Biochemist: A tryptophan, with a tyrosine as its sequence neighbor, stands out at this site on very short patch repair endonuclease from Pseudomonadota.

The target sequence: MADIVDPETRSRMMRGIRGANTKPEMNVRRRLHAAGFRYGLHRKDLPGRPDLVMPRHDAVVFVHGCYWHRHTGCRLATMPSTRTDSWAAKFAANQERDRRNITELRGSDWRVAIVWECAVRTASGADKSVEELIEWLLSDQQHIEIQRPS

The starting minibinder, 63 residues long: MSAKDAAELAYNYWIDEKEEYKGQTPYEYFKMRFEYEDPDIAASLEDFTEEEFDAEFEKLKNQ

Backbone model:
Amino acid sequence: MADIVDPETRSRMMRGIRGANTKPEMNVRRRLHAAGFRYGLHRKDLPGRPDLVMPRHDAVVFVHGCYWHRHTGCRLATMPSTRTDSWAAKFAANQERDRRNITELRGSDWRVAIVWECAVRTASGADKSVEELIEWLLSDQQHIEIQRPS
Amino acid sequence: MSAKDAAELAYNYWIDEKEEYKGQTPYEYFKMRFEYEDPDIAASLEDFTEEEFDAEFEKLKNQ
């Protein structure tokens, strides 16, 4: 019986299927909210439907999964050794879509933050990463990428 | 994706969060983490058995 999953675990899994409210995303949102920040979620009218939208700061935040968005140099971004051409094409398409969305957002005067999941998978990592994000939000810098230190 | 590829992906994610998922087999962790995120991952479950996956995962734990 290889597929027995208790109901509570399956319920959590089904919530994840919708592609929203992931653990890394929640690690960022909860800390920002606790620090007094407020935001909109997943606005359909913006390129790439950023995970967080903060108009007061002219900012959007993407919380990127390292595997799917191909975080360079990250151990989470492994590459399958079989059907390599198929996987490479899939990943290249994701990267091009990401590039296009960011370009459009910056063309509309949005400041863009990329938070890689590797930076916010643990509580201590999330504490440090969100502190850095808050510093950026309060700055006039146009872009930041927040990732786990090498 | 092969059992080896799938186990490598799962292992690299698992090492940072293993305390939270102690009650799951490695195969259960892989399915929970990745199966529903992508159709190509879901299709890969036909490429190997749970036994093959768990064996590859255990090799990584023991490296």
């Amino acid at each position: 019986m290889a597929d027995i999953v208790d109901p509570e675990t399956r319920s959590r899994m089904m919530r994840g299927i919708r592609g929203a409210n992931t653990k890394p995303e929640m690690n960022v949102r909860r800390r920002l909210h606790a620090a007094g920040f407020r935001y909109g979620l997943h606005r359909k009218d913006l390129p790439g439907r950023p995970d967080l939208v903060m108009p007061r700061h002219d900012a959007v935040v993407f919380v990127h999964g390292c595997y799917w968005h191909r975080h360079t140099g990250c151990r989470l971004a492994t590459m399958p050794s079989t059907r390599t051409d198929s996987w490479a094409a899939k990943f290249a398409a994701n990267q091009e879509r990401d590039r296009r969305n960011i370009t459009e957002l910056r063309g509309s005067d949005w400041r863009v933050a990329i938070v890689w999941e590797c930076a916010v998978r643990t509580a201590s990592g999330a504490d440090k990463s969100v502190e850095e994000l808050i510093e950026w939000l309060l700055s006039d810098q146009q872009h930041i990428e927040i990732q786990r230190p090498s | 994706m092969s059992a080896k590829d799938a186990a490598e992906l799962a292992y690299n994610y698992w090492i940072d969060e293993k305390e939270e998922y102690k009650g799951q087999t490695p195969y259960e962790y892989f399915k929970m983490r990745f199966e529903y995120e992508d159709p190509d991952i879901a299709a890969s479950l036909e490429d190997f058995t749970e036994e093959e996956f768990d064996a590859e995962f255990e090799k990584l734990k023991n490296q």

How are substitutions in the binder judged?

Structural biologist: Every structure and outcome here is computed by prediction, with no assay behind it. Each round is compared with the incumbent, the best design so far. Substituted residues are always the binder's, and the partners they touch are the target's.

Biochemist: We begin with D5E and E50K. D5, in helix 1, rests against target P80 and S81 and hydrogen-bonds to the backbone and side chains of S81 and T82. E50 has no lasting contact. Is this variant an improvement over the start?

Structural biologist: No, it's a large predicted step backward, with no reliable placement on the target. Glutamate keeps the charge, but may be too long for that loop's hydrogen bonds. E50K could also contribute.

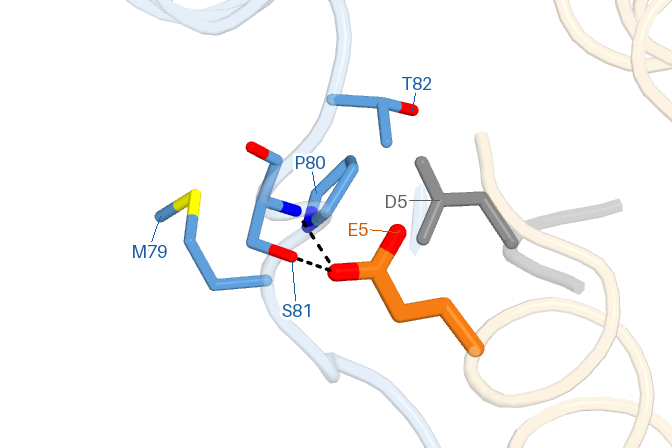
D5E beside target P80, S81 and T82, with the old side chain gray, the new one orange and target residues blue. Dashes in these pictures mark polar contacts in a single prediction; the text follows the consensus of the predictions, so the two can differ.

Biochemist: E20 in helix 1 forms a salt bridge with target K23, while E50 has no partner. Is the E20Q, E50P variant worse at binding?

Structural biologist: No, they're predicted to be comparable, so the starting design stays. The binder shifts, and Q20 only brushes A20 and T22. The bridge seems dispensable, though binder E17 settling against target R121 may compensate.

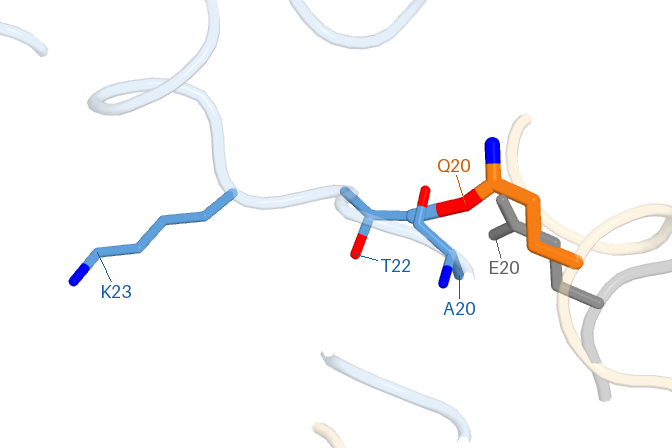
E20Q with target A20, T22 and K23.

Biochemist: E8 in helix 1 lies against target T78, and Y36 in helix 2 grazes R10. Would E8I with Y36K leave the design binding any differently?

Structural biologist: Yes, more strongly in the prediction, and both are carried forward. I8 only skims T78, and K36 skims M13 and R18. Such light contacts don't explain the gain, and neither substitution can take sole credit.

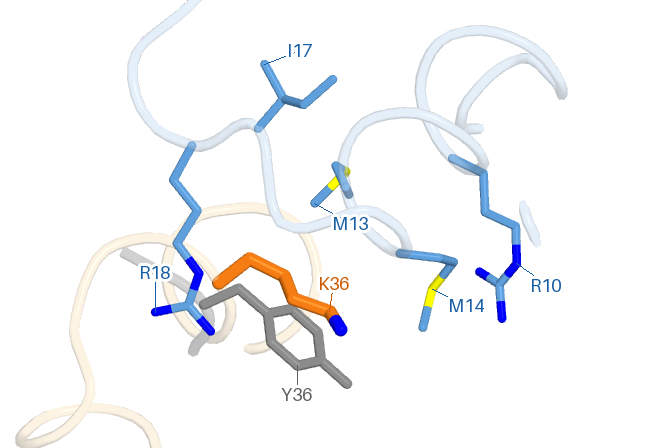
Y36K with target R10, M13 and R18.

Biochemist: D5F replaces the aspartate bonded to target S81 and T82, and K36T the lysine near M13 and R18. Is that an improvement over the incumbent?

Structural biologist: No, modelled binding falls sharply, and no trustworthy arrangement emerges. A phenyl ring cannot reproduce aspartate's hydrogen bonds, which is the likelier cause.

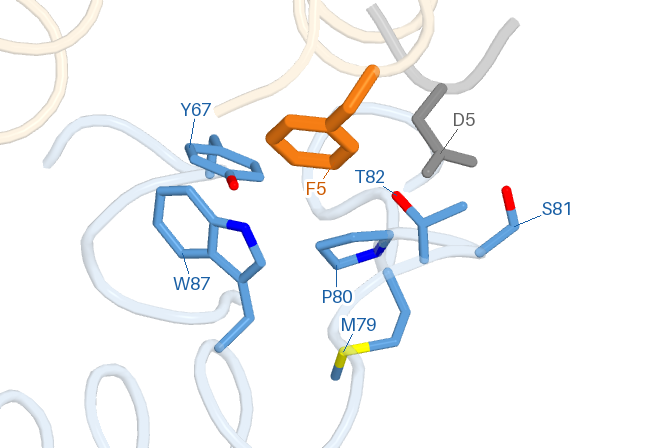
D5F with target Y67, P80, S81, T82 and W87.

Biochemist: I15 in helix 1 lightly touches target R75, as S44 in helix 3 does W87. Is the I15W, S44L variant worse?

Structural biologist: Yes, it's predicted to be worse. W15 still only grazes R75. L44 settles against W68 and W87, but binder D40 and I41 lose their packing with W87, so leucine may displace useful contacts.

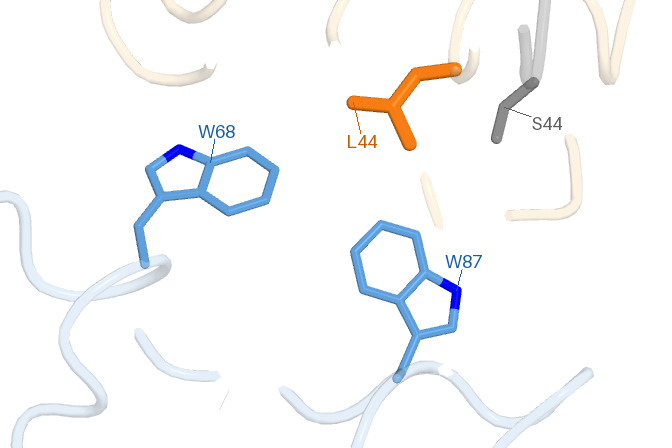
S44L with target W68 and W87.

Biochemist: In helix 2, M32 has no regular partner, and R33 sits near the similarly charged target R121. Would M32L with R33A change binding?

Structural biologist: Yes, it's expected to bind more weakly. Neither new residue holds a contact, while binder D47 gains a salt bridge to target R83. That and the removed repulsion ought to help, so the contacts leave this loss unexplained.

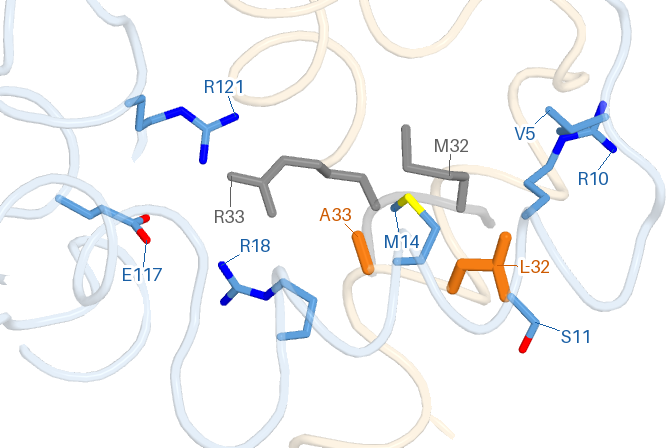
R33A and M32L with target R10, M14, R18, E117 and R121.

Biochemist: D16 in helix 1 forms salt bridges with target R75, R121 and R148, and I41 in helix 3 leans on W87. Is D16S with I41V an improvement?

Structural biologist: No, it's a big step backward in the prediction. The binder shifts, S16 manages only a hydrogen bond to R121, and V41 lies against W68. An arginine cluster probably needs a negative partner, although the smaller valine may share the blame.

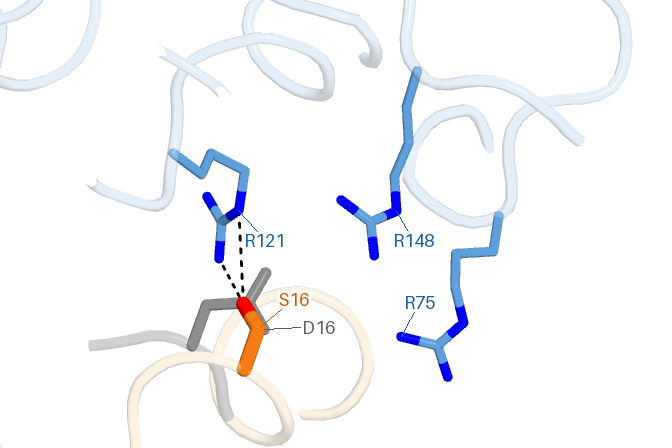
D16S with target R75, R121 and R148.

Biochemist: L9 in helix 1 rests on target Y67, and E37 in helix 2 brushes R18 and G19. Is the L9I, E37F variant worse than the incumbent?

Structural biologist: No, computed binding is comparable, and neither is kept. I9 still meets Y67, and F37 lies against T22. The tyrosine ring apparently accepts either aliphatic shape.

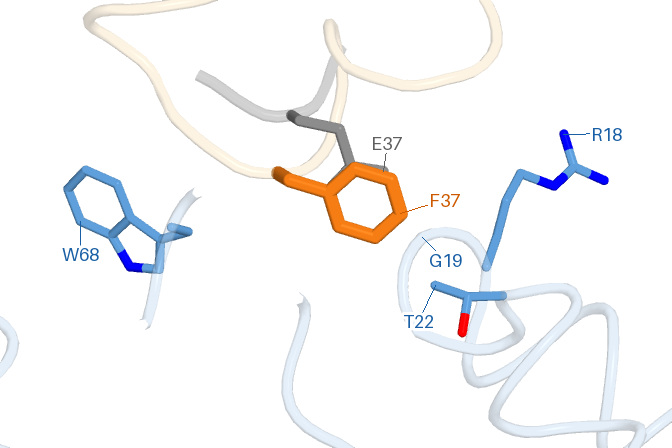
E37F with target R18, G19, T22 and W68.

Biochemist: Now D5E comes with Q24A. D5 holds target S81 and T82, while Q24, in a binder loop, has no stable contact. Would this bind any differently?

Structural biologist: Yes, far more weakly by prediction, with no dependable bound position. D5E has now fared this way with different companions, which points to its extra methylene.

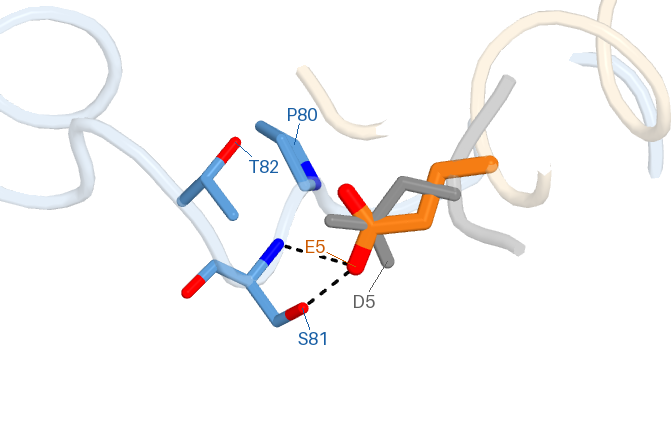
D5E with target P80, S81 and T82.

Biochemist: D5G removes the side chain facing that same target loop, and L9R replaces the leucine on Y67. Is the pair an improvement?

Structural biologist: No, it's a major predicted setback, and the binder's placement becomes uncertain. Glycine offers no side-chain hydrogen bonds and can loosen a helix, while arginine brings charge to a hydrophobic contact. Either could be responsible.

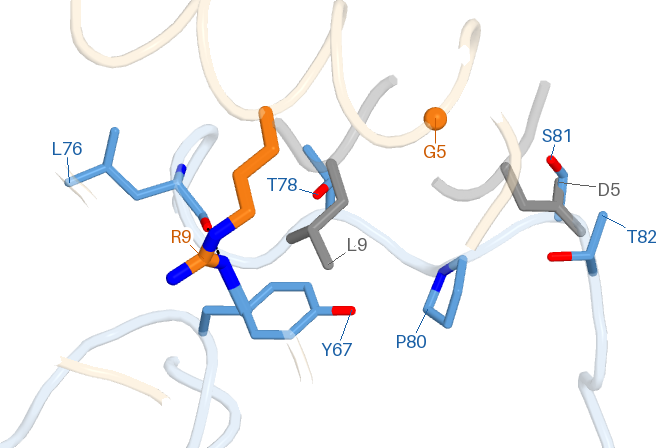
D5G and L9R with target Y67, P80, S81 and T82.

Biochemist: Take D5Y with Y21W, both in helix 1. D5 bonds to target S81 and T82, and Y21 has no consistent partner. Is this variant worse?

Structural biologist: Yes, much worse as modelled, again without a credible placement. Tyrosine can hydrogen-bond, but its hydroxyl probably sits too far out to replace a short carboxylate. The effect of Y21W can't be separated.

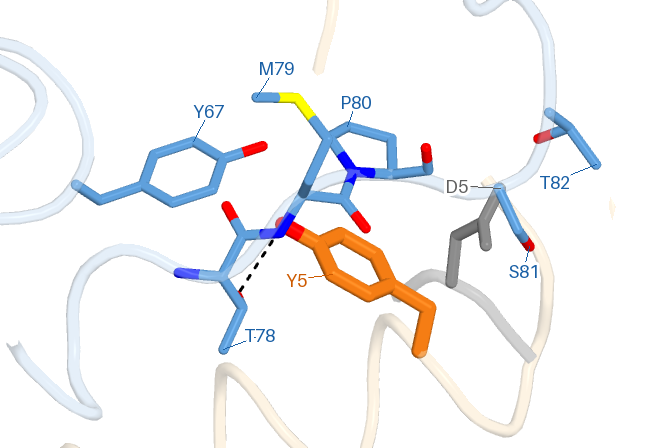
D5Y with target Y67, P80, S81 and T82.

Biochemist: N12 in helix 1 hydrogen-bonds with target R75, including its backbone, and E35 in helix 2 makes no lasting contact. Would N12R with E35R bind any differently?

Structural biologist: Yes, predicted binding weakens. R12 lies against L76 and bonds to its backbone, and the binder shifts. Binder D5 loses its bond to the T82 backbone, and binder Y13 its bond to the Y67 backbone. Accommodating the long arginine may cost more than it adds.

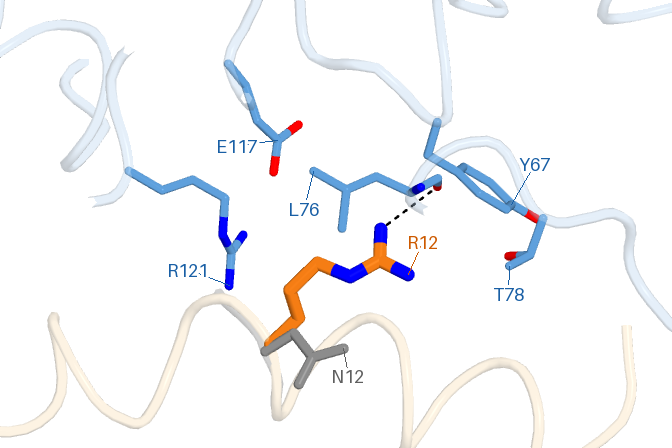
N12R with target Y67, L76 and R121, the old binder overlaid on the new pose.

Biochemist: Neither Y21 nor M32 steadily touches the target. Is Y21W with M32V an improvement?

Structural biologist: No, it's a large computed step backward. Neither replacement engages the target. Binder E17 loses its salt bridge to K23 and binder D47 gains one to R83, which hardly explains the drop. The binder's own helix packing may be disturbed.

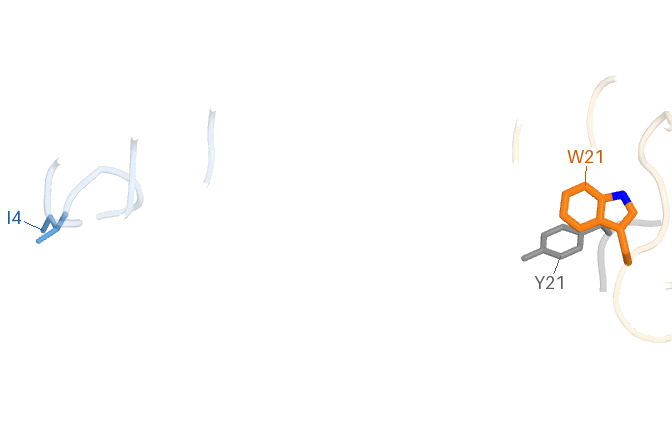
Y21W with target I4.

Biochemist: I15 only grazes target R75, and E37 skims R18 and G19. Is the I15L, E37D variant worse at binding?

Structural biologist: No, it's predicted to be better, and becomes the incumbent. L15 now rests against R75, and D37 against W68. Binder N12 trades its bond to the R75 backbone for packing. Both substitutions change shape while preserving chemistry, suggesting a closer fit, but their shares are unknown.

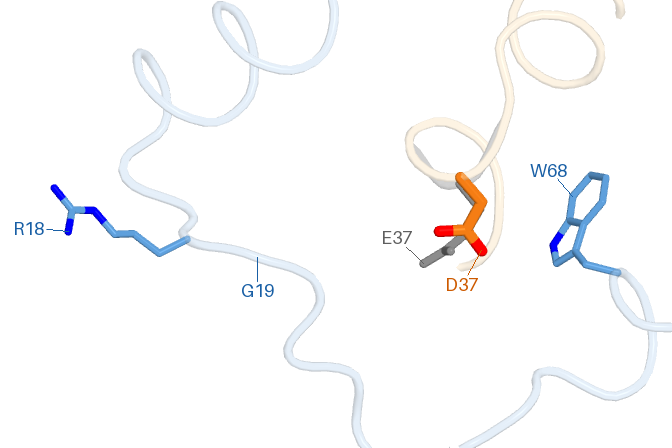
E37D with target R18, G19 and W68.

Biochemist: Y13 in helix 1 nestles among target Y67, L76, E117 and R121, hydrogen-bonding to E117 and the Y67 backbone. E20 pairs with K23. Would Y13F with E20A alter binding?

Structural biologist: Yes, it's expected to weaken. F13 keeps most of the packing but loses the hydroxyl's bonds. A20 has no partner, and binder E17 also loses its bridge to K23. Since E20Q was tolerated, the missing hydroxyl is the likelier cause, though releasing K23 may matter.

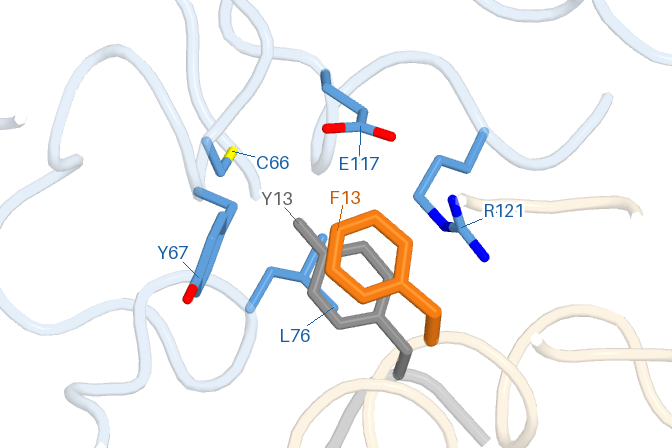
Y13F with target Y67, L76, E117 and R121.

Biochemist: In this incumbent, neither A6 in helix 1 nor R33 keeps a target contact. Is A6L with R33V an improvement?

Structural biologist: No, it's a predicted step backward. L6 finds no partner, and V33 just brushes R121. The binder shifts, its L9 reaching L76 while its D5 releases T82 and its I8 leaves T78. Extra bulk at position 6 might strain the fold, but the contacts don't settle it.

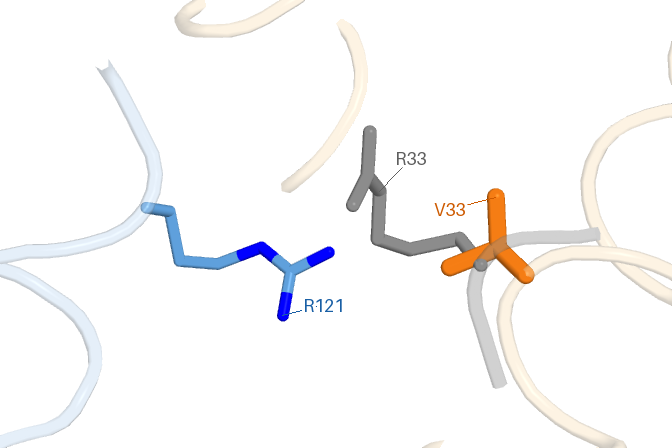
R33V with target R121, the old binder overlaid on the new pose.

Biochemist: R33V also comes with D38M. R33 has no steady partner, while D38, in the loop after helix 2, touches target W68 and forms a salt bridge with K90. Is this variant worse?

Structural biologist: No, it's better in the prediction, and both are kept. V33 again brushes R121, and M38 lies against Y67. In the shifted binder, L9 gains T78 and K36 bonds to the target's N21 backbone. Flexible, nonpolar methionine plausibly suits the aromatic patch, though it never appears alone. Binder D5 and I8 lose the same contacts as in the previous round, so those seem expendable.

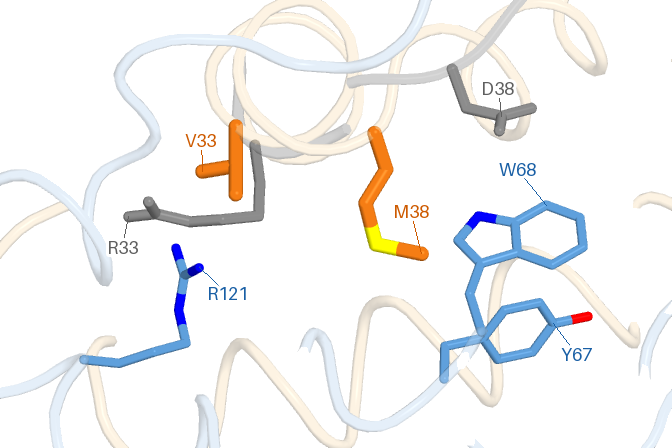
D38M and R33V with target Y67, W68 and R121, the old binder overlaid on the new pose.

Biochemist: Which design comes out best overall?

Structural biologist: That one, carrying E8I, I15L, R33V, Y36K, E37D and D38M. It is predicted to bind far better than the start, with a confidently modelled interface.

Its sequence: MSAKDAAILAYNYWLDEKEEYKGQTPYEYFKMVFEKDMPDIAASLEDFTEEEFDAEFEKLKNQ

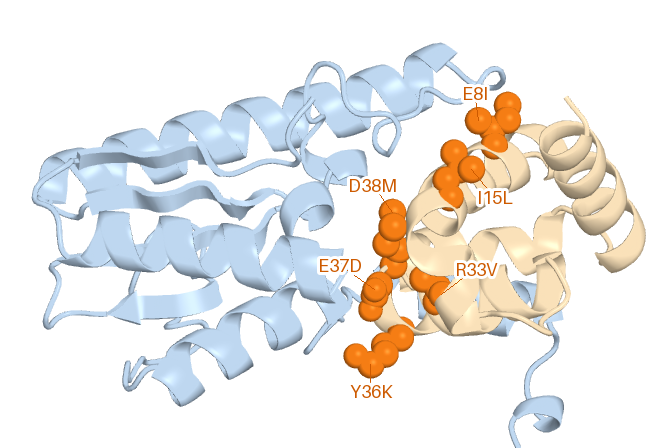
The final complex, with the target pale blue, the binder pale orange and side chains that differ from the start as orange spheres.

Biochemist: So what does this target want from a binder?

Structural biologist: The predictions favor an interface built on helix 1. That means a short aspartate at 5 for target S81, an aliphatic residue at 9 for Y67, asparagine at 12 and leucine at 15 for R75, tyrosine at 13 for L76 and E117, and aspartate at 16 for R75 and R148. Further along, they favor aspartate at 37, which ends up paired with target R121, and nonpolar side chains at 38 and 41 against the patch formed by Y67, W68 and W87.

They disfavor replacing binder D5, even with glutamate, neutralizing D16, removing the Y13 hydroxyl, or adding bulk at 12 or 44. Binder positions 6, 21 and 32 also deserve caution despite lacking target contacts. Because the substitutions come in pairs, each single-position preference remains an inference.